Reading an antibody interface on an HxsD-like protein

The binder covers a largely helical surface of an HxsD-like protein from an unclassified Butyrivibrio, where leucines, alanines and aromatic rings lie among a few charged side chains. The binder is an antibody Fv, numbered sequentially along each chain. Every structure here is modelled, and every verdict on binding is a prediction from those models, not a measurement.

Target sequence, possibly a single domain: MNNSVALTKKFYDKSSILAAIAAYKGFANIKMDENHEYYICTVVSSKPDPQLVLKEFSNYVLGLMNL

Starting design: VH: QVQLVQSGAEVKKPGASVKVSCKASGYNVTYGYTHWVRQAPGQRLEWMGDIFFRFNYAGYNQKFKGRVTITRDTSASTAYMELSSLRSEDTAVYYCAREFKFKVDSWGQGTLVTVSS VL: DIVMTQSPLSLPVTPGEPASISCRSRQSLDDEIGLLGFAWYLQKPGQSPQLLIYKVSDRASGVPDRFSGSGSGTDFTLKISRVEAEDVGVYYCFQLSDAPSTFGGGTKLEIK

The two are predicted to dock like this:
């Protein structure tokens, strides 16, 4: 529940989110669901603290988009 | 421009270790992965492992069973691949390559490692 | 490990004629990330591999439009509509879906 972040489709692109999910796969299992407005990313399991992973994941996605 | 520059050729005896460096420029190494791939003479390309600089997380091809160690120095934008307990069949050209958003498009020039008795 | 099997192993082609190279994975690459990680490389004699096609069908920057890729599931194809002398080398398919990432065995394209 609290291990999720909603990323608006207005600003975030799917390819950057998928790239971040793939990059984190070795130490975190992150699932992406979506509705008409948001990509919803949930840390299902992780070796590090899930809240730390979620924060770093969100920042990583933003960084990918700025590149 | 994106560039990966590798350390020079090495000649080693069986049982020794070799450490190859890969210095990146023109991009931020903390996004995406750096891969290590080798190619023995006349053989196919063979993936050895990779590293995610941001978390210092390395993954390995189990074929090498702990003989490979991949490390990084983020401040130097440099990845390293160390192969220990060298055998003659480890004679190969060793490449590093940049992965960004599923695209592995930039390769180092290759480092020839020759293992001879 | 996802074994990648290419055919043919050797492909002699007359300049100007088409060429087709097949790659079969032992496991399906149909999930969204799996297909995104499928690529084709050309390794010209004495050179590092160069990316031709990524995401199954997207041409890398600077790659001529005579190169095209297609496929899904376990079956992938690289086509060259009109082979030129500069296309000589070894072609590899590659998957970035599951560790260890794996290459096909290669297809040597030669001018006959």
């Amino acid at each position: 529940m609290n291990n999720s972040v909603a990323l608006t489709k207005k600003f975030y692109d799917k390819s950057s989110i998928l790239a971040a999910i793939a990059a984190y796969k070795g130490f975190a299992n992150i699932k992406m669901d979506e509705n008409h407005e948001y990509y919803i990313c949930t840390v299902v399991s992780s070796k590090p603290d899930p809240q730390l992973v979620l924060k770093e994941f969100s920042n990583y996605v933003l960084g990918l988009m700025n590149l | 421009q994106v560039q990966l520059v590798q350390s020079g050729a090495e000649v080693k005896k069986p049982g020794a270790s070799v450490k190859v460096s890969c210095k990146a420029s023109g991009y931020n190494v903390t996004y995406g992965y750096t891969h290590w791939v080798r190619q023995a003479p006349g053989q196919r390309l063979e993936w050895m492992g990779d590293i995610f600089f941001r978390f210092n997380y390395a993954g390995y091809n189990q074929k090498f069973k702990g003989r490979v160690t991949i490390t990084r120095d983020t401040s130097a934008s440099t990845a390293y691949m160390e192969l220990s307990s060298l055998r003659s069949e480890d004679t190969a050209v060793y490449y590093c390559a940049r992965e960004f958003k599923f695209k592995v498009d930039s390769w180092g020039q290759g480092t020839l490692v020759t293992v001879s008795s | 490990d996802i074994v990648m099997t290419q055919s043919p192993l050797s492909l002699p082609v007359t300049p100007g004629e088409p060429a087709s190279i097949s790659c079969r994975s032992r496991q399906s690459l149909d999930d969204e990330i799996g297909l995104l990680g499928f690529a084709w490389y050309l390794q010209k004699p004495g050179q590092s591999p160069q990316l031709l096609i990524y995401k199954v069908s997207d041409r890398a920057s600077g790659v001529p439009d005579r190169f095209s890729g297609s496929g899904s599931g376990t079956d992938f194809t690289l086509k060259i509509s009109r082979v030129e002398a500069e296309d000589v080398g070894v072609y590899y398919c590659f998957q970035l879906s599951d560790a260890p990432s794996t290459f096909g065995g290669g297809t040597k394209l030669e001018i006959k």

Each trial makes its swaps on the baseline, the best design so far.

Trial 1. Does heavy-chain Tyr31→Ile + Gly32→Gln make this antibody a weaker binder?

Result: Yes, far weaker, by prediction. In the baseline, Tyr31 rests against target Tyr60, Gly63 and Leu67, while the Gly32 backbone hydrogen-bonds to Tyr60. The variant cannot be placed reliably, so its contacts are unknown. Losing the ring or crowding the glycine site could each be responsible.

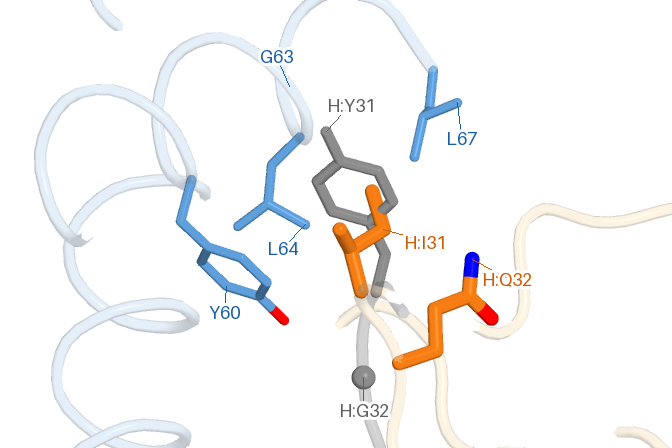
Heavy-chain Tyr31→Ile + Gly32→Gln, laid onto the earlier pose near target Tyr60, Gly63, Leu64 and Leu67, with old side chains gray, new ones orange and target residues blue. Each close-up shows one of several predicted models, with close polar atoms joined by dashes; the discussion ignores those that don't recur across predictions.

Trial 2. If heavy-chain Thr30→Lys were made, would binding suffer?

Result: No, predicted binding improves. Both side chains only graze target Tyr60, so local contacts do not explain the gain. Elsewhere, light-chain Ile33 reaches target Ile21 and the backbone of light-chain Ser97 hydrogen-bonds to target Lys25, suggesting an indirect effect. Lys30 joins the baseline.

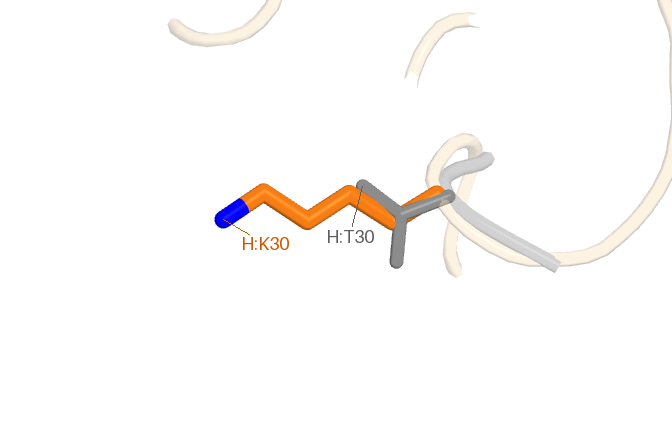
Heavy-chain Thr30→Lys, with no target residue near enough to draw.

Trial 3. How would you rate heavy-chain Lys101→Leu as a change to binding?

Result: Harmful, most likely. Lysine lies against target Ala19 and Leu64 and hydrogen-bonds to the Leu64 backbone. Leucine has no side-chain donor and keeps no stable contact. Heavy-chain Phe102 also loses target Leu18 and Ala19, and light-chain Glu32 loses its salt bridge to target Lys14. New contacts from heavy-chain Phe55 and Tyr57 apparently cannot compensate, and Lys101 stays.

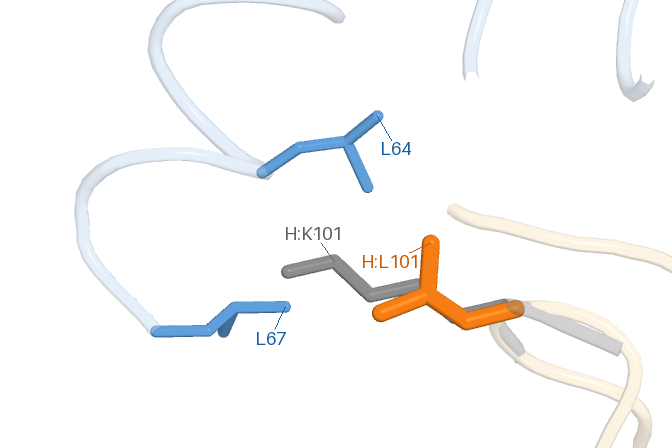
Heavy-chain Lys101→Leu near target Leu64 and Leu67, with the old binder laid onto the new pose.

Trial 4. Does heavy-chain Tyr33→Thr + Phe55→Val weaken binding?

Result: No, it is predicted to be far stronger. Tyr33 packs against target Ala23 and hydrogen-bonds to its backbone, whereas threonine just brushes it. Phe55 spans target Tyr24, Phe27 and Glu56, whereas valine meets only Phe27. Heavy-chain Phe52 also loses Phe27, and heavy-chain Arg54 loses its salt bridge to Glu56. These losses do not explain the gain, though smaller side chains may let the loops settle better. Neither swap can be credited alone, and both enter the baseline.

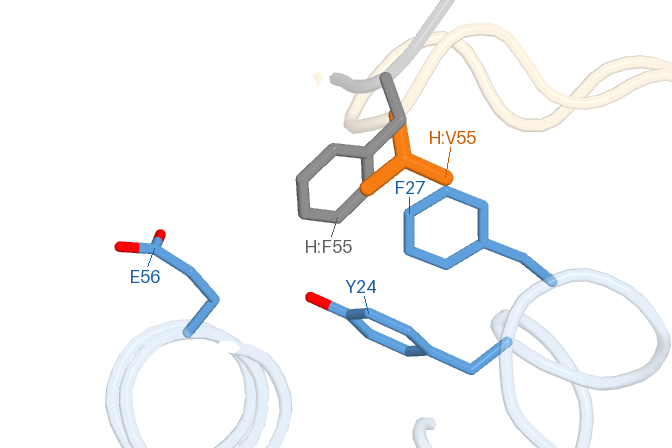
Heavy-chain Phe55→Val beside target Tyr24, Phe27 and Glu56.

Trial 5. Would binding suffer with heavy-chain Phe102→Tyr + light-chain Ile33→Phe?

Result: Yes, severely, in the model. Tyr102 keeps phenylalanine's contacts with target Leu18, Ala19 and Ala22 and adds a hydrogen bond to the Leu18 backbone. Light-chain Phe33 keeps Leu18 but loses Ile21. The Arg54 salt bridge returns, while the baseline's bridge between light-chain Asp98 and target Lys25 disappears. Either larger side chain may fit this nonpolar patch poorly, and neither is kept.

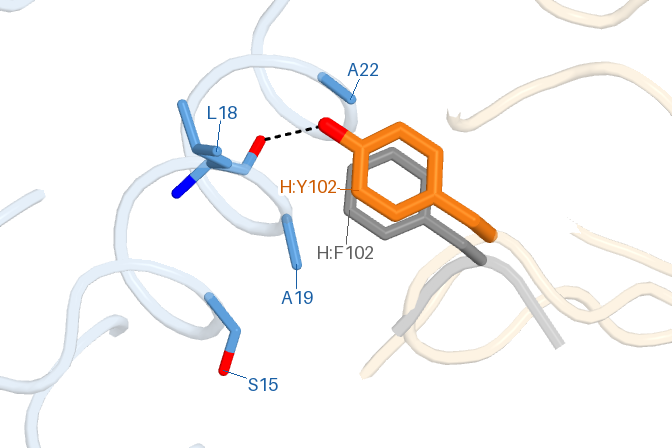
Heavy-chain Phe102→Tyr beside target Ser15, Leu18, Ala19 and Ala22.

Trial 6. How would you rate heavy-chain Tyr31→Thr + Phe102→Trp?

Result: Very harmful, most likely. Tyr31 covers target Tyr60, Gly63, Leu64 and Leu67, but threonine reaches only Leu67. Trp102, despite its size, loses target Ala22. Heavy-chain Lys101 leaves Ala19, and the light-chain Asp98 bridge breaks. Both sites lose nonpolar packing, so either could drive the decline. The baseline stands.

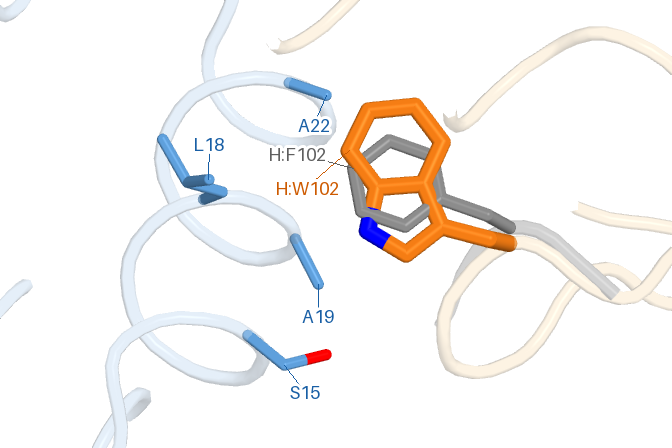
Heavy-chain Phe102→Trp beside target Ser15, Leu18, Ala19 and Ala22.

Trial 7. Does heavy-chain Thr33→Ser + Tyr57→Ile make a weaker binder?

Result: Yes, a much weaker one is predicted. Serine gives up threonine's faint touch on target Ala23. Tyr57 lies across target Gly26, Phe27 and Lys47, while isoleucine retains only Gly26. Heavy-chain Lys101 gains target Ser16, but the light-chain Asp98 bridge is lost. A broad ring probably suits these target loops better, although the paired swaps leave that unproven. Both are dropped.

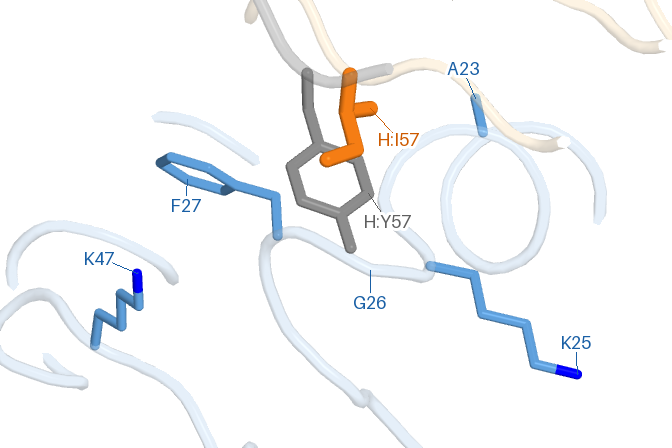
Heavy-chain Tyr57→Ile beside target Ala23, Lys25, Gly26, Phe27 and Lys47.

Trial 8. If heavy-chain Phe102→Tyr + light-chain Ser97→Leu were made, would binding suffer?

Result: Yes, predicted binding falls sharply. Tyr102 again keeps its packing and hydrogen-bonds to the target Leu18 backbone, and the Arg54 bridge reappears. Leu97, like serine, only skims target Lys25. The contacts do not explain the drop. Tyrosine is common to this trial and trial 5, suggesting that its hydroxyl fits poorly, but it is never tested alone. The baseline holds.

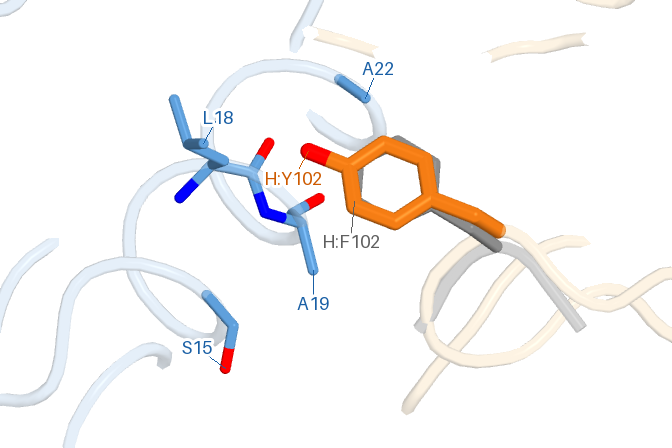
Heavy-chain Phe102→Tyr, from the variant with light-chain Ser97→Leu, near target Ser15, Leu18, Ala19 and Ala22.

Trial 9. How would you rate heavy-chain Phe100→Trp?

Result: Harmful, most likely. Both rings sit against target Leu64 and Leu67, and heavy-chain Lys101 gains target Ser16. No lost contact accounts for the decline. Perhaps the larger indole is harder to accommodate where phenylalanine already covers the leucines. Phe100 stays.

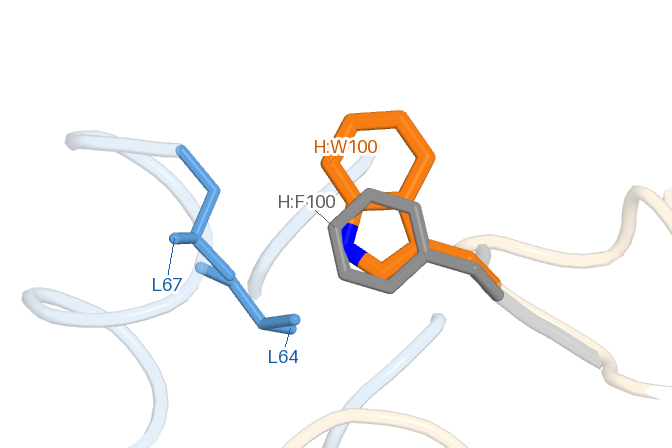
Heavy-chain Phe100→Trp beside target Leu64 and Leu67.

Trial 10. Does heavy-chain Arg54→Ile weaken binding?

Result: Yes, greatly, according to the prediction. Both residues lean on target Tyr60, so the contact partner offers no explanation. Arginine's long chain and flat, charged tip may suit an aromatic ring near acidic Glu56, even without a steady salt bridge. Arg54 is retained.

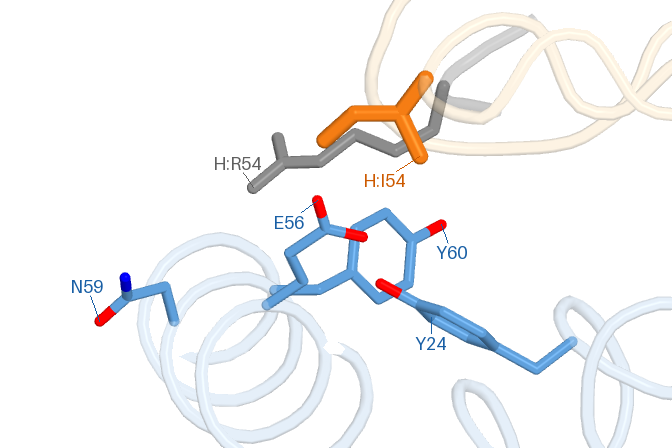
Heavy-chain Arg54→Ile beside target Tyr24, Glu56, Asn59 and Tyr60.

Trial 11. Would binding suffer with light-chain Glu32→Asp?

Result: No, it is expected to hold about steady. Both acids form a salt bridge with target Lys14 and touch Leu18. The flexible lysine can probably accommodate the shorter partner. With no clear gain, the baseline keeps Glu32.

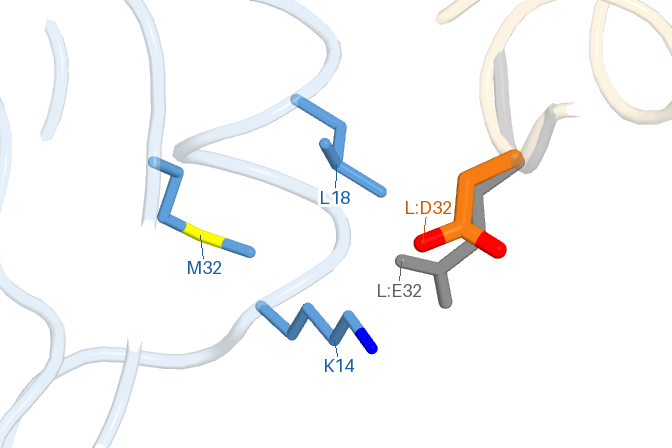
Light-chain Glu32→Asp beside target Lys14, Leu18 and Met32.

Trial 12. How would you rate heavy-chain Arg54→Ser?

Result: Very harmful, most likely. Arginine rests on target Tyr60, but the serine variant yields no trustworthy pose from which to read contacts. A nonpolar and a small polar replacement have now both fared badly, suggesting that arginine's reach, charge or both matter. It stays.

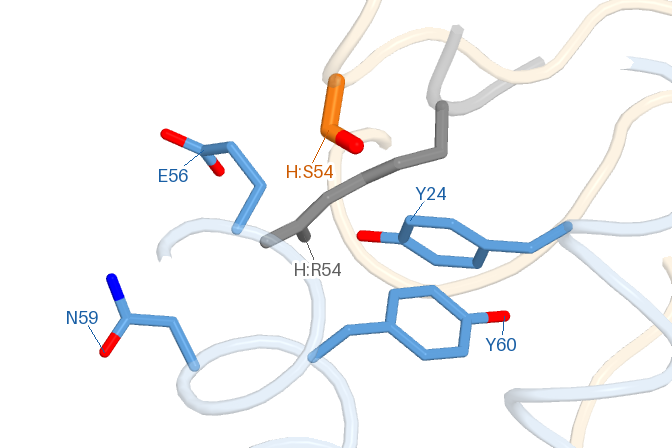
Heavy-chain Arg54→Ser beside target Tyr24, Glu56, Asn59 and Tyr60.

Trial 13. Does heavy-chain Gly32→Leu + Val55→Leu make a weaker binder?

Result: Yes, far weaker in the model. Leu32 loses glycine's backbone hydrogen bond to target Tyr60 and only grazes Leu64 and Leu67. Heavy-chain Tyr31 takes over that bond but loses Leu64, suggesting a shifted loop. Leu55 adds target Tyr24 to Phe27. Heavy-chain Arg54 and Tyr57 regain polar contacts, while the light-chain Asp98 bridge breaks. Added bulk at either site may be the cause, and neither swap is kept.

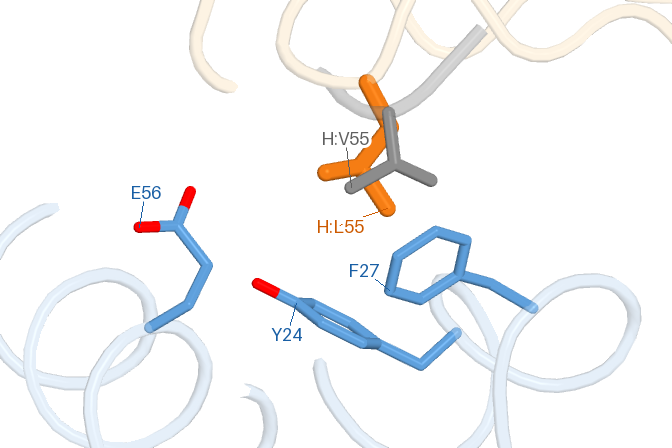
Heavy-chain Val55→Leu beside target Tyr24, Phe27 and Glu56.

Trial 14. If heavy-chain Gly32→Arg were made, would binding suffer?

Result: Yes, predicted binding suffers badly. The backbone hydrogen bond to target Tyr60 disappears, and arginine makes only glancing contact with Tyr60 and Leu67. This swap isolates the position and agrees with the glutamine and leucine variants: glycine probably permits a close approach or loop shape that these side chains prevent. Gly32 stays.

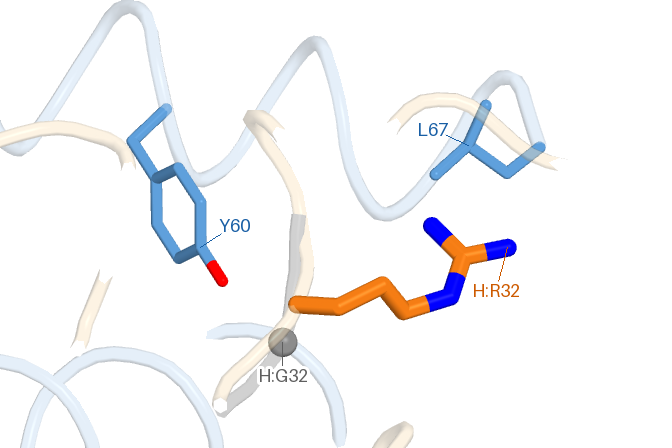
Heavy-chain Gly32→Arg beside target Tyr60 and Leu67.

Trial 15. How would you rate heavy-chain Val55→Leu + Asn56→Asp?

Result: Very harmful, most likely. Leu55 reaches target Tyr24 and Glu56 as well as Phe27, much as the original phenylalanine does. Neither Asn56 nor Asp56 on the heavy chain holds a stable contact. The Arg54 bridge returns and the light-chain Asp98 bridge goes. Bulk at position 55 may tilt the binder unfavorably, though the added negative charge could also matter. The baseline is unchanged.

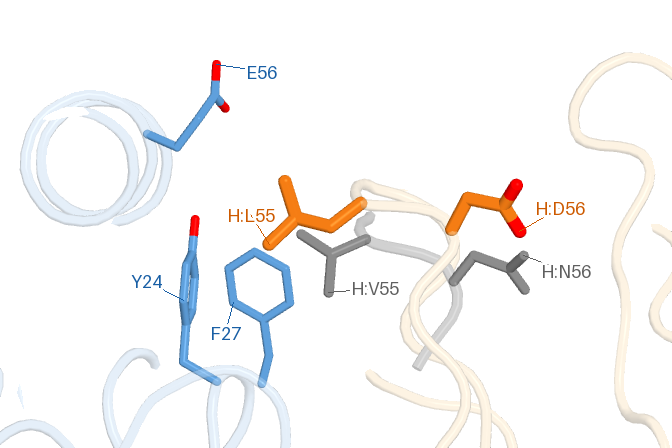
Heavy-chain Val55→Leu + Asn56→Asp near target Tyr24, Phe27 and Glu56.

Trial 16. Does heavy-chain Tyr31→Phe + light-chain Ser97→Tyr weaken binding?

Result: No, predicted binding is about the same. Phe31 preserves tyrosine's packing on target Tyr60, Gly63, Leu64 and Leu67, suggesting that the ring matters more than the hydroxyl. Light-chain Tyr97, like serine, scarcely meets target Lys25. Neither swap is carried forward.

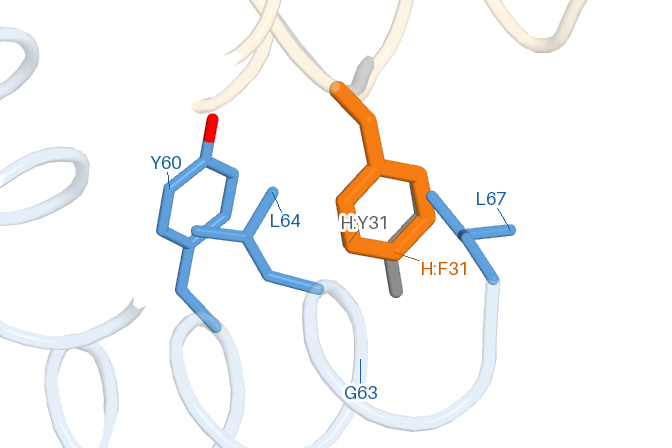
Heavy-chain Tyr31→Phe beside target Tyr60, Gly63, Leu64 and Leu67.

The best design comes from trial 4 and carries heavy-chain Thr30→Lys + Tyr33→Thr + Phe55→Val. Its interface is modelled with confidence, and its predicted binding is far better than the starting design's.

Final design: VH: QVQLVQSGAEVKKPGASVKVSCKASGYNVKYGTTHWVRQAPGQRLEWMGDIFFRVNYAGYNQKFKGRVTITRDTSASTAYMELSSLRSEDTAVYYCAREFKFKVDSWGQGTLVTVSS VL: DIVMTQSPLSLPVTPGEPASISCRSRQSLDDEIGLLGFAWYLQKPGQSPQLLIYKVSDRASGVPDRFSGSGSGTDFTLKISRVEAEDVGVYYCFQLSDAPSTFGGGTKLEIK

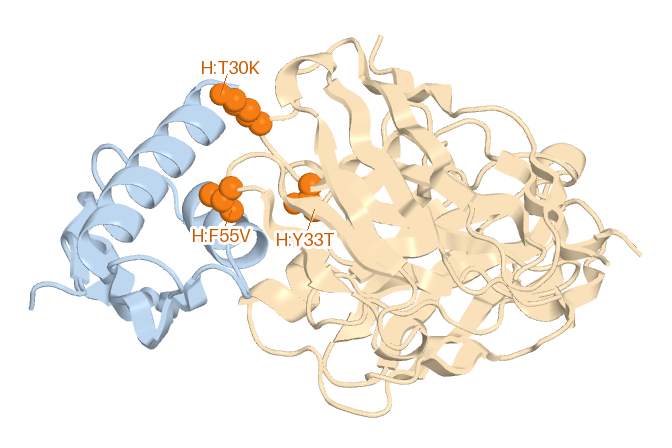
The whole final complex, with the target pale blue, the binder pale orange and side chains that differ from the start as orange spheres.

What does this target want? Around target Tyr60, Leu64 and Leu67, the predictions favor a heavy chain with an aromatic ring at 31, glycine at 32, arginine at 54, phenylalanine at 100 and a hydrogen-bonding lysine at 101. Along target Leu18 to Phe27, they favor heavy-chain Phe102, Tyr57 and the compact pair Thr33 and Val55, although that evidence comes from paired swaps. Heavy-chain Lys30 appears to help indirectly, and Phe52 contributes packing but is untested.

On the light chain, the favored design offers either acid at 32 for target Lys14, nonpolar Ile33 and Leu36 for Leu18, and Asp98 for Lys25, the last two also untested. The predictions argue against bulk at heavy-chain 32 and probably 55, larger rings at 100 and probably 102, and replacing Arg54 or Lys101 with shorter, uncharged residues. They also discourage chasing contacts for their own sake: the salt bridge from heavy-chain Arg54 to target Glu56 is absent from the best design and returns in several much poorer ones.